# A minibinder for D-aminoacyl-tRNA deacylase

The target was D-aminoacyl-tRNA deacylase from *Levilactobacillus brevis*.

Target sequence: MRVLLQRVSQASVSIDDTVHGQIGSGFLLLVGAQDQDTSEQIDYLVHKISHLRVFEDDAGKMNLSINDVGGQILSVSQFTLYANTKKGNRPSFVGAGDPQHASQIYDEFNQKLAATGLTVATGVFGADMQVALVNDGPVTIWFDTDA

Starting binder: RESRLTINVNKLLELMARGPSLDEEGRLDFVVELLAFFYPGYTEEEIRQAIEDGDIEVVYDPDDKIFMAFDFRSR

Predicted starting complex, target first:
Amino acid sequence: MRVLLQRVSQASVSIDDTVHGQIGSGFLLLVGAQDQDTSEQIDYLVHKISHLRVFEDDAGKMNLSINDVGGQILSVSQFTLYANTKKGNRPSFVGAGDPQHASQIYDEFNQKLAATGLTVATGVFGADMQVALVNDGPVTIWFDTDA
Amino acid sequence: RESRLTINVNKLLELMARGPSLDEEGRLDFVVELLAFFYPGYTEEEIRQAIEDGDIEVVYDPDDKIFMAFDFRSR
């Protein structure tokens, strides 16, 4: 399971120029589910993201989590396209994973994040989405449970 | 000043699906490509130079299967 985390002071997701979800300070998450992913990968990432200390306390130290500061999550995903190396040396993004499995992993991930007390806004899974954001830092974090 | 930016979600998810290559140069290329989505108006070469200069700190943690990137130029 792969997640790209960006700390933002605000973010919104739009489909056909219509805003579908919006947050203030918190995290933008881009979620890529893989065919082998289960609740194990979800639980690991939910714990890491919800406990990640990347917000400054009164002394200016990164000691606070997103929950400590009342931050919000904007979570966006689509079924993941993987490079097919079996067709030779040229990478190809044909042969995406199972979209139903990817949607189920993504929905469970968002549900478990919300269960920690976080506000979780979403786009539409599989839609052509644009995110508008303001960087906070920036702080960029890449998670890959299979690395 | 914080700048507003826009990201195509599908393009970034496609990059994420490709992932880092197996060699060290490919890992740096992947980090630079990811960061380029969040640095509008900077080339990949300029982002590489910012990493070399220490203006962007990249921390890799293989035990936790994460990397982190921090931009000190914003402050």

Every structure and every effect on binding described here was predicted by computation, and none was measured.

## Design 1: Gln2, Phe13 and Gly74

With glutamine in place of Glu2, phenylalanine in place of Leu13 and glycine in place of Ser74 on the binder, predicted affinity increased relative to the start. In the first helix, Leu13 had rested against target Leu30, Ser77 and Gln78. The larger ring also reached target Val31 and Val76, suggesting a fuller fit. Gln2 hydrogen-bonded to the backbone of target Gly137, as Ser74 had done. Either change may have helped, and all three edits entered the baseline, the best design so far.

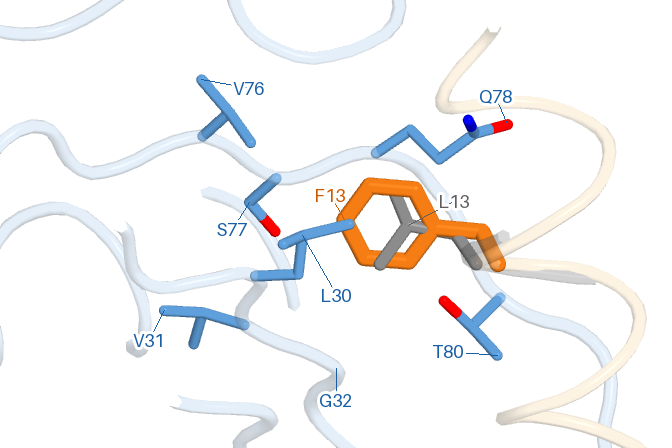
Phenylalanine (orange) in place of Leu13 (gray), with target residues including Leu30, Val76 and Gln78 in blue. Here and below, any dashes link polar atoms that lie close in one sampled model; the discussion ignores those that don't recur across predictions.

## Design 2: Phe35, Met39 and Glu75

Given phenylalanine in place of Leu35, methionine in place of Tyr39 and glutamate in place of Arg75, the binder was predicted to bind less readily. Positions 35 and 39 still touched target Thr140 and Pro138, respectively. Arg75, however, had formed a salt bridge with target Glu56, which the charge reversal removed. That loss may have contributed, and the baseline was kept.

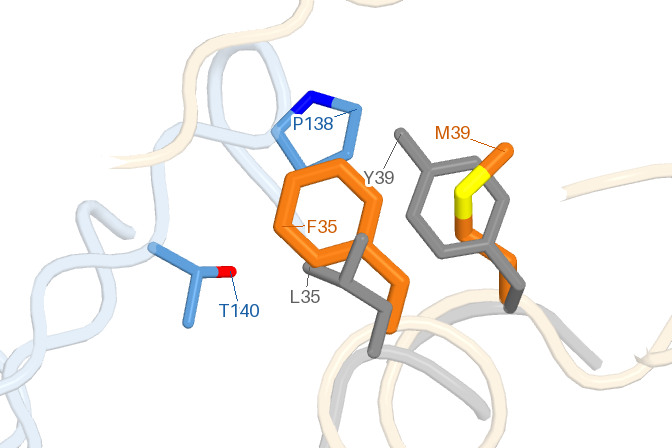
Phenylalanine in place of Leu35 and methionine in place of Tyr39, beside target Pro138 and Thr140.

## Design 3: Lys5, Lys6, Arg16 and Glu70

For lysine in place of both Leu5 and Thr6, arginine in place of Met16 and glutamate in place of Phe70, binding was expected to fall sharply. No reliable complex emerged, leaving only the old contacts as evidence. Leu5 had lain against target Leu133, Met16 against target Val3, Leu4, Leu30 and Trp142, and Phe70 against target Met62 and Val139. Burying charges on these nonpolar surfaces was probably costly. The edits were dropped.

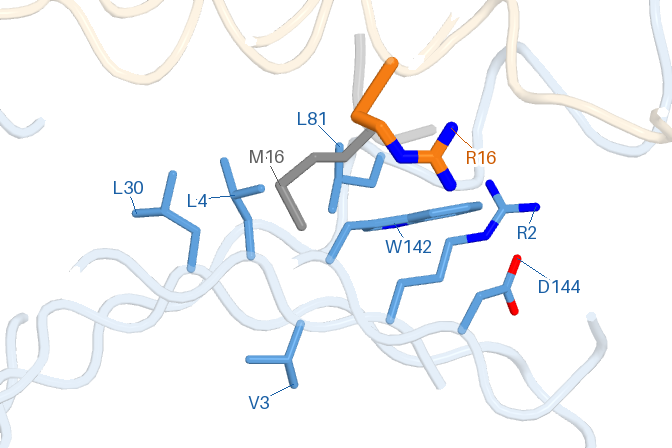
Arginine in place of Met16, with target Arg2, Leu4, Leu30 and Trp142.

## Design 4: Val7, Val17, Tyr70 and Asp75

The variant with valine in place of both Ile7 and Ala17, tyrosine in place of Phe70 and aspartate in place of Arg75 seemed, as modelled, to bind far less strongly than the baseline. The shorter Val7 kept its backbone hydrogen bond but lost its packing against target Val131 and Leu133, and the salt bridge to target Glu56 disappeared again. These losses plausibly outweighed a new contact between Val17 and target Ala96. Tyr70 retained the old partners. The baseline stood.

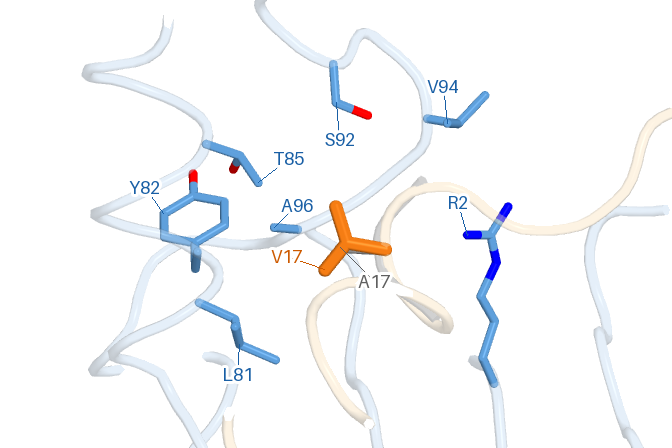
Valine in place of Ala17, near target Arg2, Tyr82 and Ala96.

## Design 5: Ile6, Leu10 and Asp30

With isoleucine in place of Thr6, leucine in place of Asn10 and aspartate in place of Phe30, predicted affinity decreased greatly. The binder could not be placed with confidence. Leucine's side chain cannot reproduce the hydrogen bonds from Asn10 to target Gln78 and Asp128, and aspartate is a poor substitute for a ring lying against target Trp142. Either mismatch could have mattered, and no edit was retained.

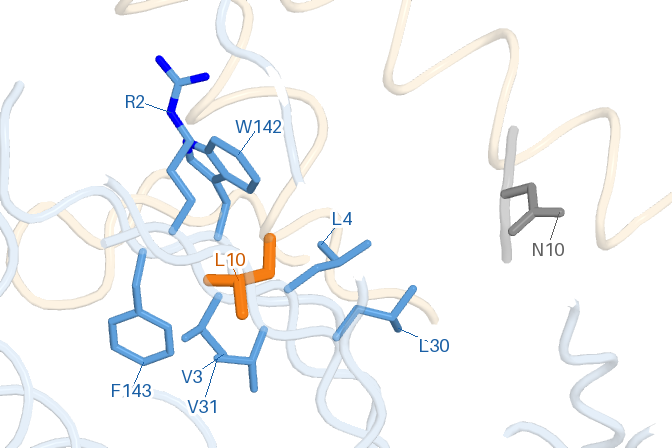
Leucine in place of Asn10, overlaid on the earlier design's pose, with target Leu4, Leu30 and Trp142.

## Design 6: Leu7, Thr12, Glu65 and Thr68

Carrying leucine in place of Ile7, threonine in place of both Leu12 and Met68, and glutamate in place of Lys65, the binder was predicted to bind much less readily. Leu12 had spanned target Leu4 and Leu30, whereas threonine reached only the latter. Leu7 exchanged target Leu133 for target Leu30, and positions 65 and 68 still met target Ala147 and Ile141. The small, polar threonines may have covered their hydrophobic partners poorly. The design was set aside.

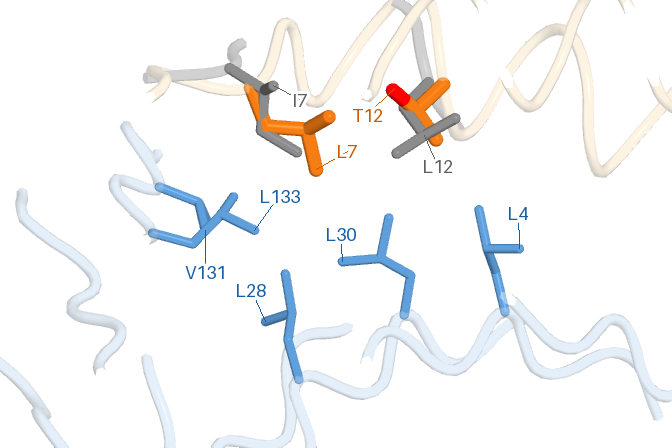
Leucine in place of Ile7 and threonine in place of Leu12, among target Leu4, Leu30, Val131 and Leu133.

## Design 7: Leu38, Leu64, Leu71 and His75

For leucine in place of each of Phe38, Asp64 and Asp71, with histidine in place of Arg75, binding was expected to fall steeply. From the second helix, Phe38 had covered target Leu4, Gln6 and Leu133; leucine leaned on target Thr140 instead. Salt bridges to target Lys48 and Glu56 also vanished, as did the backbone bond from position 71 to target Pro138. No single loss could be blamed, and the baseline remained.

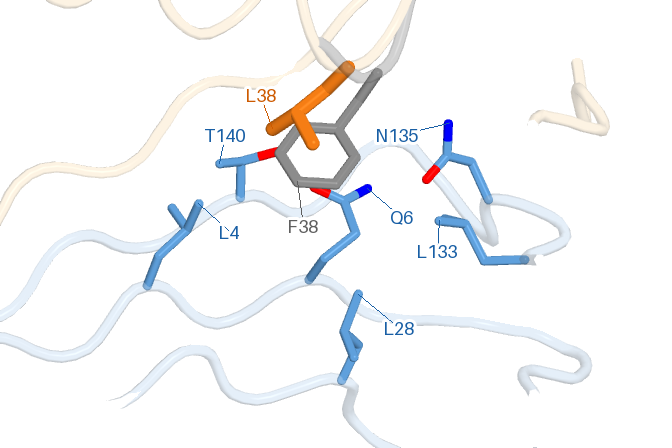
Leucine in place of Phe38, near target Leu4, Gln6, Leu133 and Thr140.

## Design 8: Val5, Met31 and Leu67

The variant with valine in place of Leu5, methionine in place of Val31 and leucine in place of Phe67 appeared in the prediction to bind more strongly than the baseline. Val5 and Leu67 preserved the packing and backbone bonds with target Leu133 and Trp142, respectively. The longer Met31 reached target Thr140, where valine had made no lasting contact, and binder Asn8 gained hydrogen bonds to target Asp128 and Gln130. These additions may explain the gain. This design became the baseline.

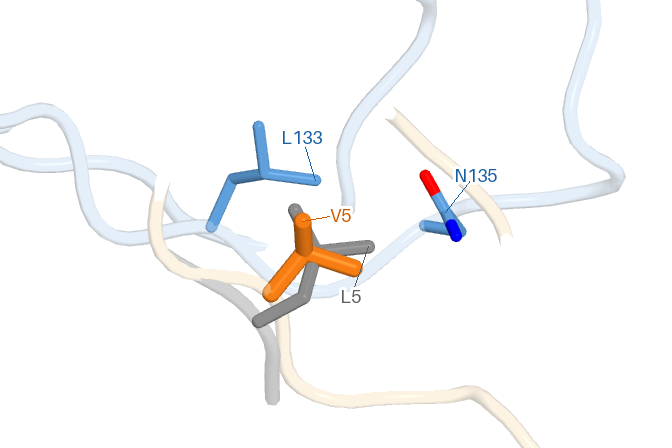
Valine in place of Leu5, beside target Leu133 and Asn135.

## Design 9: Phe2, Val17 and Phe34

With phenylalanine in place of both Gln2 and Leu34, and valine in place of Ala17, computed affinity decreased. Phe2 stayed against target Val134, while Val17 added target Leu81 and Phe34 added target Trp142. Yet binder Asn10, Leu12 and Phe13 lost touch with target Asp128, Leu4 and Val76, respectively. The extra bulk may have unseated the first helix, and the edits were discarded.

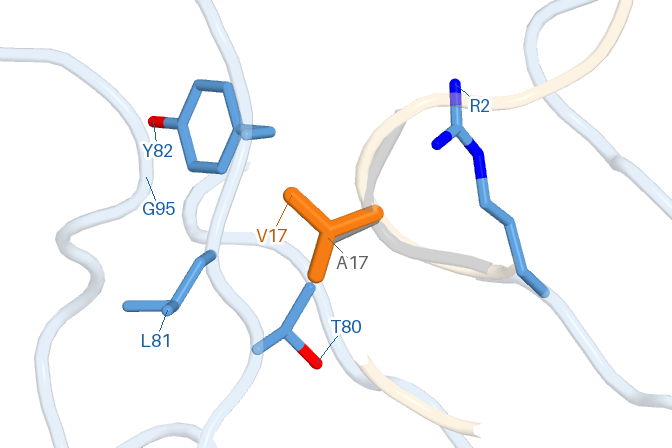
Valine in place of Ala17, near target Arg2, Leu81 and Tyr82.

## Design 10: His8, Tyr30 and Ser38

Given histidine in place of Asn8, tyrosine in place of Phe30 and serine in place of Phe38, the binder was predicted to bind far less readily. Tyr30 still met target Trp142, and His8 held target Asp128 but released Gln130. Ser38 hydrogen-bonded to target Gln6 but left target Leu4 and Leu133 without the ring's cover. A polar bond apparently did not repay the lost packing. The baseline was unchanged.

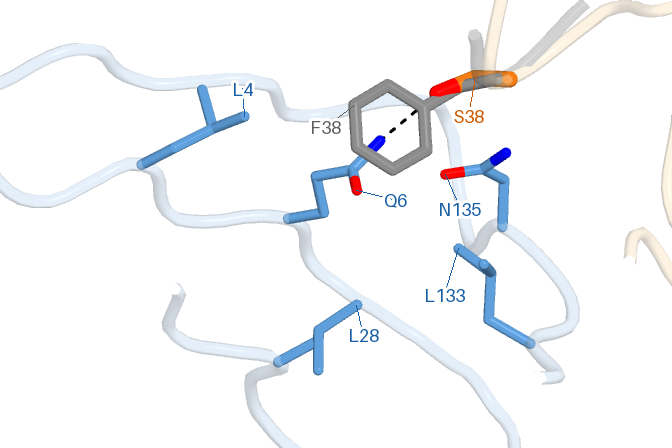
Serine in place of Phe38, with target Leu4, Gln6, Leu133 and Asn135.

## Design 11: Ala3, Ser7, Leu16 and Leu38

For alanine in place of Ser3, serine in place of Ile7 and leucine in place of both Met16 and Phe38, binding was expected to fall a long way. Ala3 gained a backbone bond and Ser7 kept one. Leu16 added target Leu81 but lost its backbone bond to target Arg2. Position 38 again gave up packing against target Leu4, Gln6 and Leu133, a recurring loss that implicated the ring without isolating it. Nothing was carried forward.

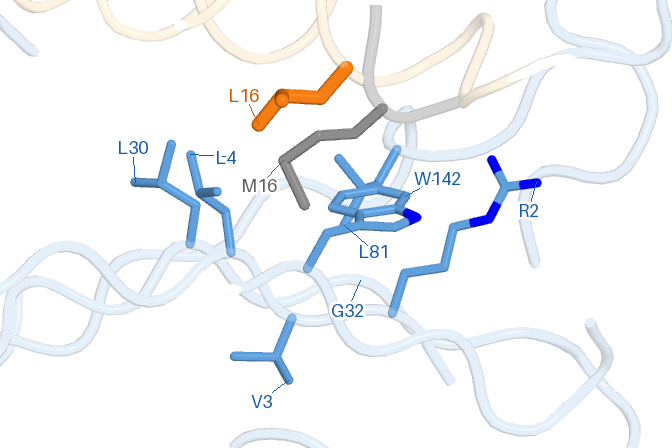
Leucine in place of Met16, among target Arg2, Leu4, Leu30, Leu81 and Trp142.

## Design 12: Thr3, Leu7, Asp22 and Leu39

The variant with threonine in place of Ser3, leucine in place of both Ile7 and Tyr39, and aspartate in place of Leu22 seemed, as modelled, to bind more strongly than the baseline. Leu7 nestled against target Val131 and Leu133, where the baseline's isoleucine offered only a backbone bond. This may have helped, and it suggested that Leu7 alone did not account for design 6. Leu39 kept target Pro138, Thr3 only grazed the target, and Asp22 made no stable contact. Binder Asp64 gained a hydrogen bond to target Tyr44, although Asn8 lost its bonds. All four edits joined the baseline.

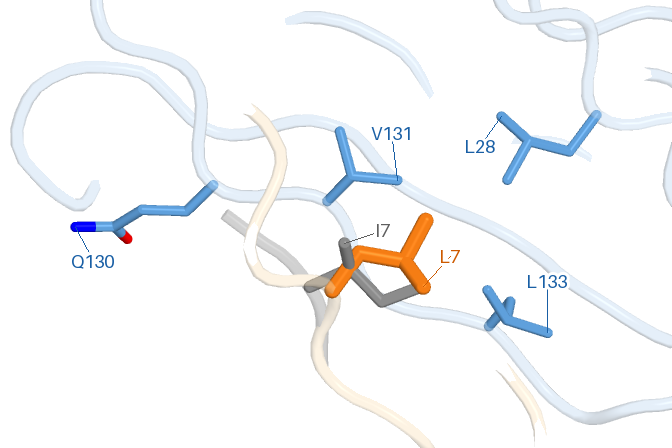
Leucine in place of Ile7, beside target Leu28, Val131 and Leu133.

## Design 13: Lys4, Asn13 and Leu69

With lysine in place of Arg4, asparagine in place of Phe13 and leucine in place of Ala69, predicted affinity decreased. Contacts at positions 4 and 69 were unchanged. Asn13 hydrogen-bonded to target Thr80 but no longer reached target Leu30, Val76 or Ser77, making lost packing the likeliest cause. The baseline was kept.

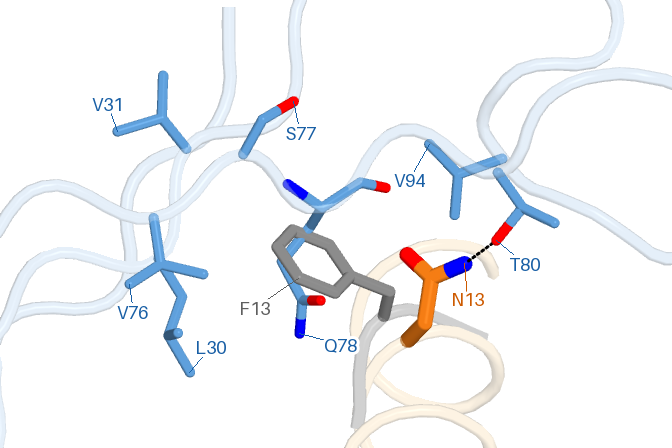
Asparagine in place of Phe13, near target Leu30, Val76, Gln78 and Thr80.

## Design 14: Trp16, Asn35, Tyr69 and Phe71

Bearing tryptophan in place of Met16, asparagine in place of Leu35, tyrosine in place of Ala69 and phenylalanine in place of Asp71, the binder was predicted to bind much less readily. Trp16 traded packing against target Leu4 and Leu30 for target Arg2, Val31, Gly32 and Tyr82. Asn35 hydrogen-bonded to target Thr140, and the other new rings added packing around target Pro138. The rigid indole may have fitted worse than flexible methionine, but the contacts did not explain so large a drop. The edits were dropped.

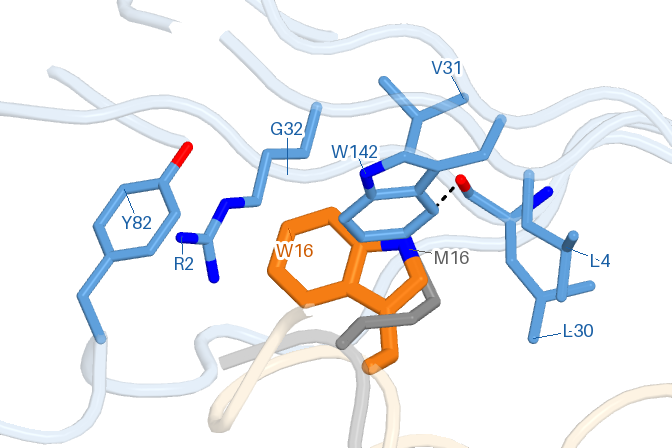
Tryptophan in place of Met16, among target Arg2, Leu30, Tyr82 and Trp142.

## Design 15: Ser3, Ala11, Ser29 and Ile34

For serine in place of both Thr3 and Asp29, alanine in place of Lys11 and isoleucine in place of Leu34, binding was expected to hold. Positions 3, 11 and 29 had little or no contact with the target, and isoleucine met target Leu4 as leucine had. The interface appeared indifferent to these edits, and the baseline stayed as it was.

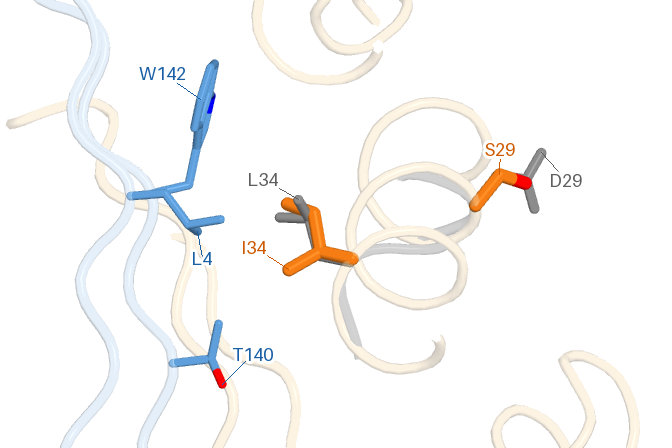
Isoleucine in place of Leu34 and serine in place of Asp29, with target Leu4, Thr140 and Trp142.

## Design 16: Phe64, Phe66 and Tyr71

The variant with phenylalanine in place of both Asp64 and Ile66, and tyrosine in place of Asp71, appeared in the prediction to bind less strongly than the baseline. Phe66 added target Ile141 and Tyr71 added target Gly137. Phe64, however, could not make aspartate's salt bridge to target Lys48 or its side-chain hydrogen bond to target Tyr44. Binder Met31 and Phe70 also lost packing. The losses presumably exceeded the gains, and the baseline stood.

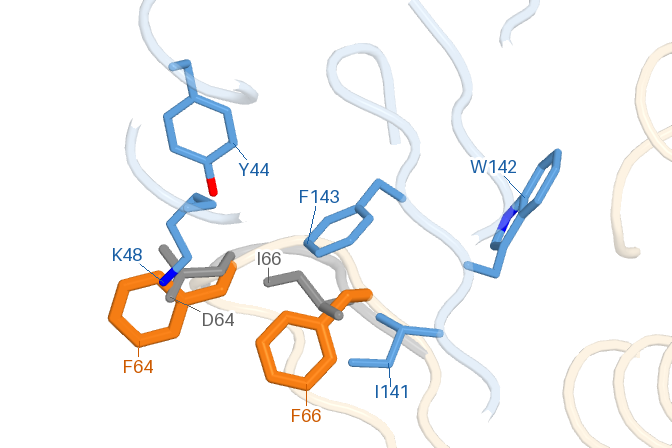
Phenylalanine in place of both Asp64 and Ile66, near target Tyr44, Lys48, Ile141 and Phe143.

## The final binder

Design 12, which accumulated the edits of designs 1, 8 and 12, was the best overall. It was predicted to bind far better than the start, with a confidently modelled interface.

Final binder: RQTRVTLNVNKLFELMARGPSDDEEGRLDFMVELLAFFLPGYTEEEIRQAIEDGDIEVVYDPDDKILMAFDFRGR

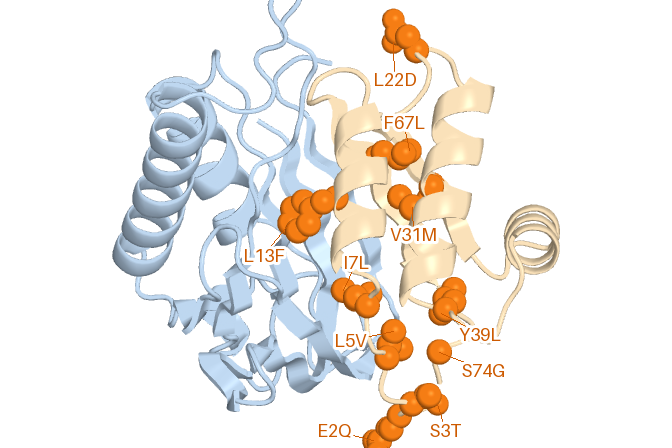
The final complex, with the target pale blue, the binder pale orange and side chains that differ from the start as orange spheres.

## What the predictions favored

Because edits always came in groups, the preferences at each position are inferences. The favored binder made backbone hydrogen bonds along two stretches of the target: Val5 and Leu7 paired with target Leu133 and Val131, while Leu67, Ala69 and Asp71 paired with target Trp142, Thr140 and Pro138. Aliphatic side chains suited positions 5, 7 and 67, and nonpolar Ile66, Met68 and Phe70 covered target Phe143, Ile141 and Val139.

From the helices, the predictions favored hydrophobic cover for target Leu4, Leu30, Leu133, Thr140 and Trp142. This meant phenylalanine at binder positions 13, 30 and 38, flexible methionine at 16 and 31, and leucine-sized side chains at 12 and 34. At the edge, they favored aspartate at 64, facing target Tyr44 and Lys48, and designs that replaced Arg75 always fared worse.

The predictions argued against putting charged or small polar residues on the hydrophobic face, removing the ring at 38, and adding bulk at 16 or 17. New contacts generally did not compensate when that central packing was lost.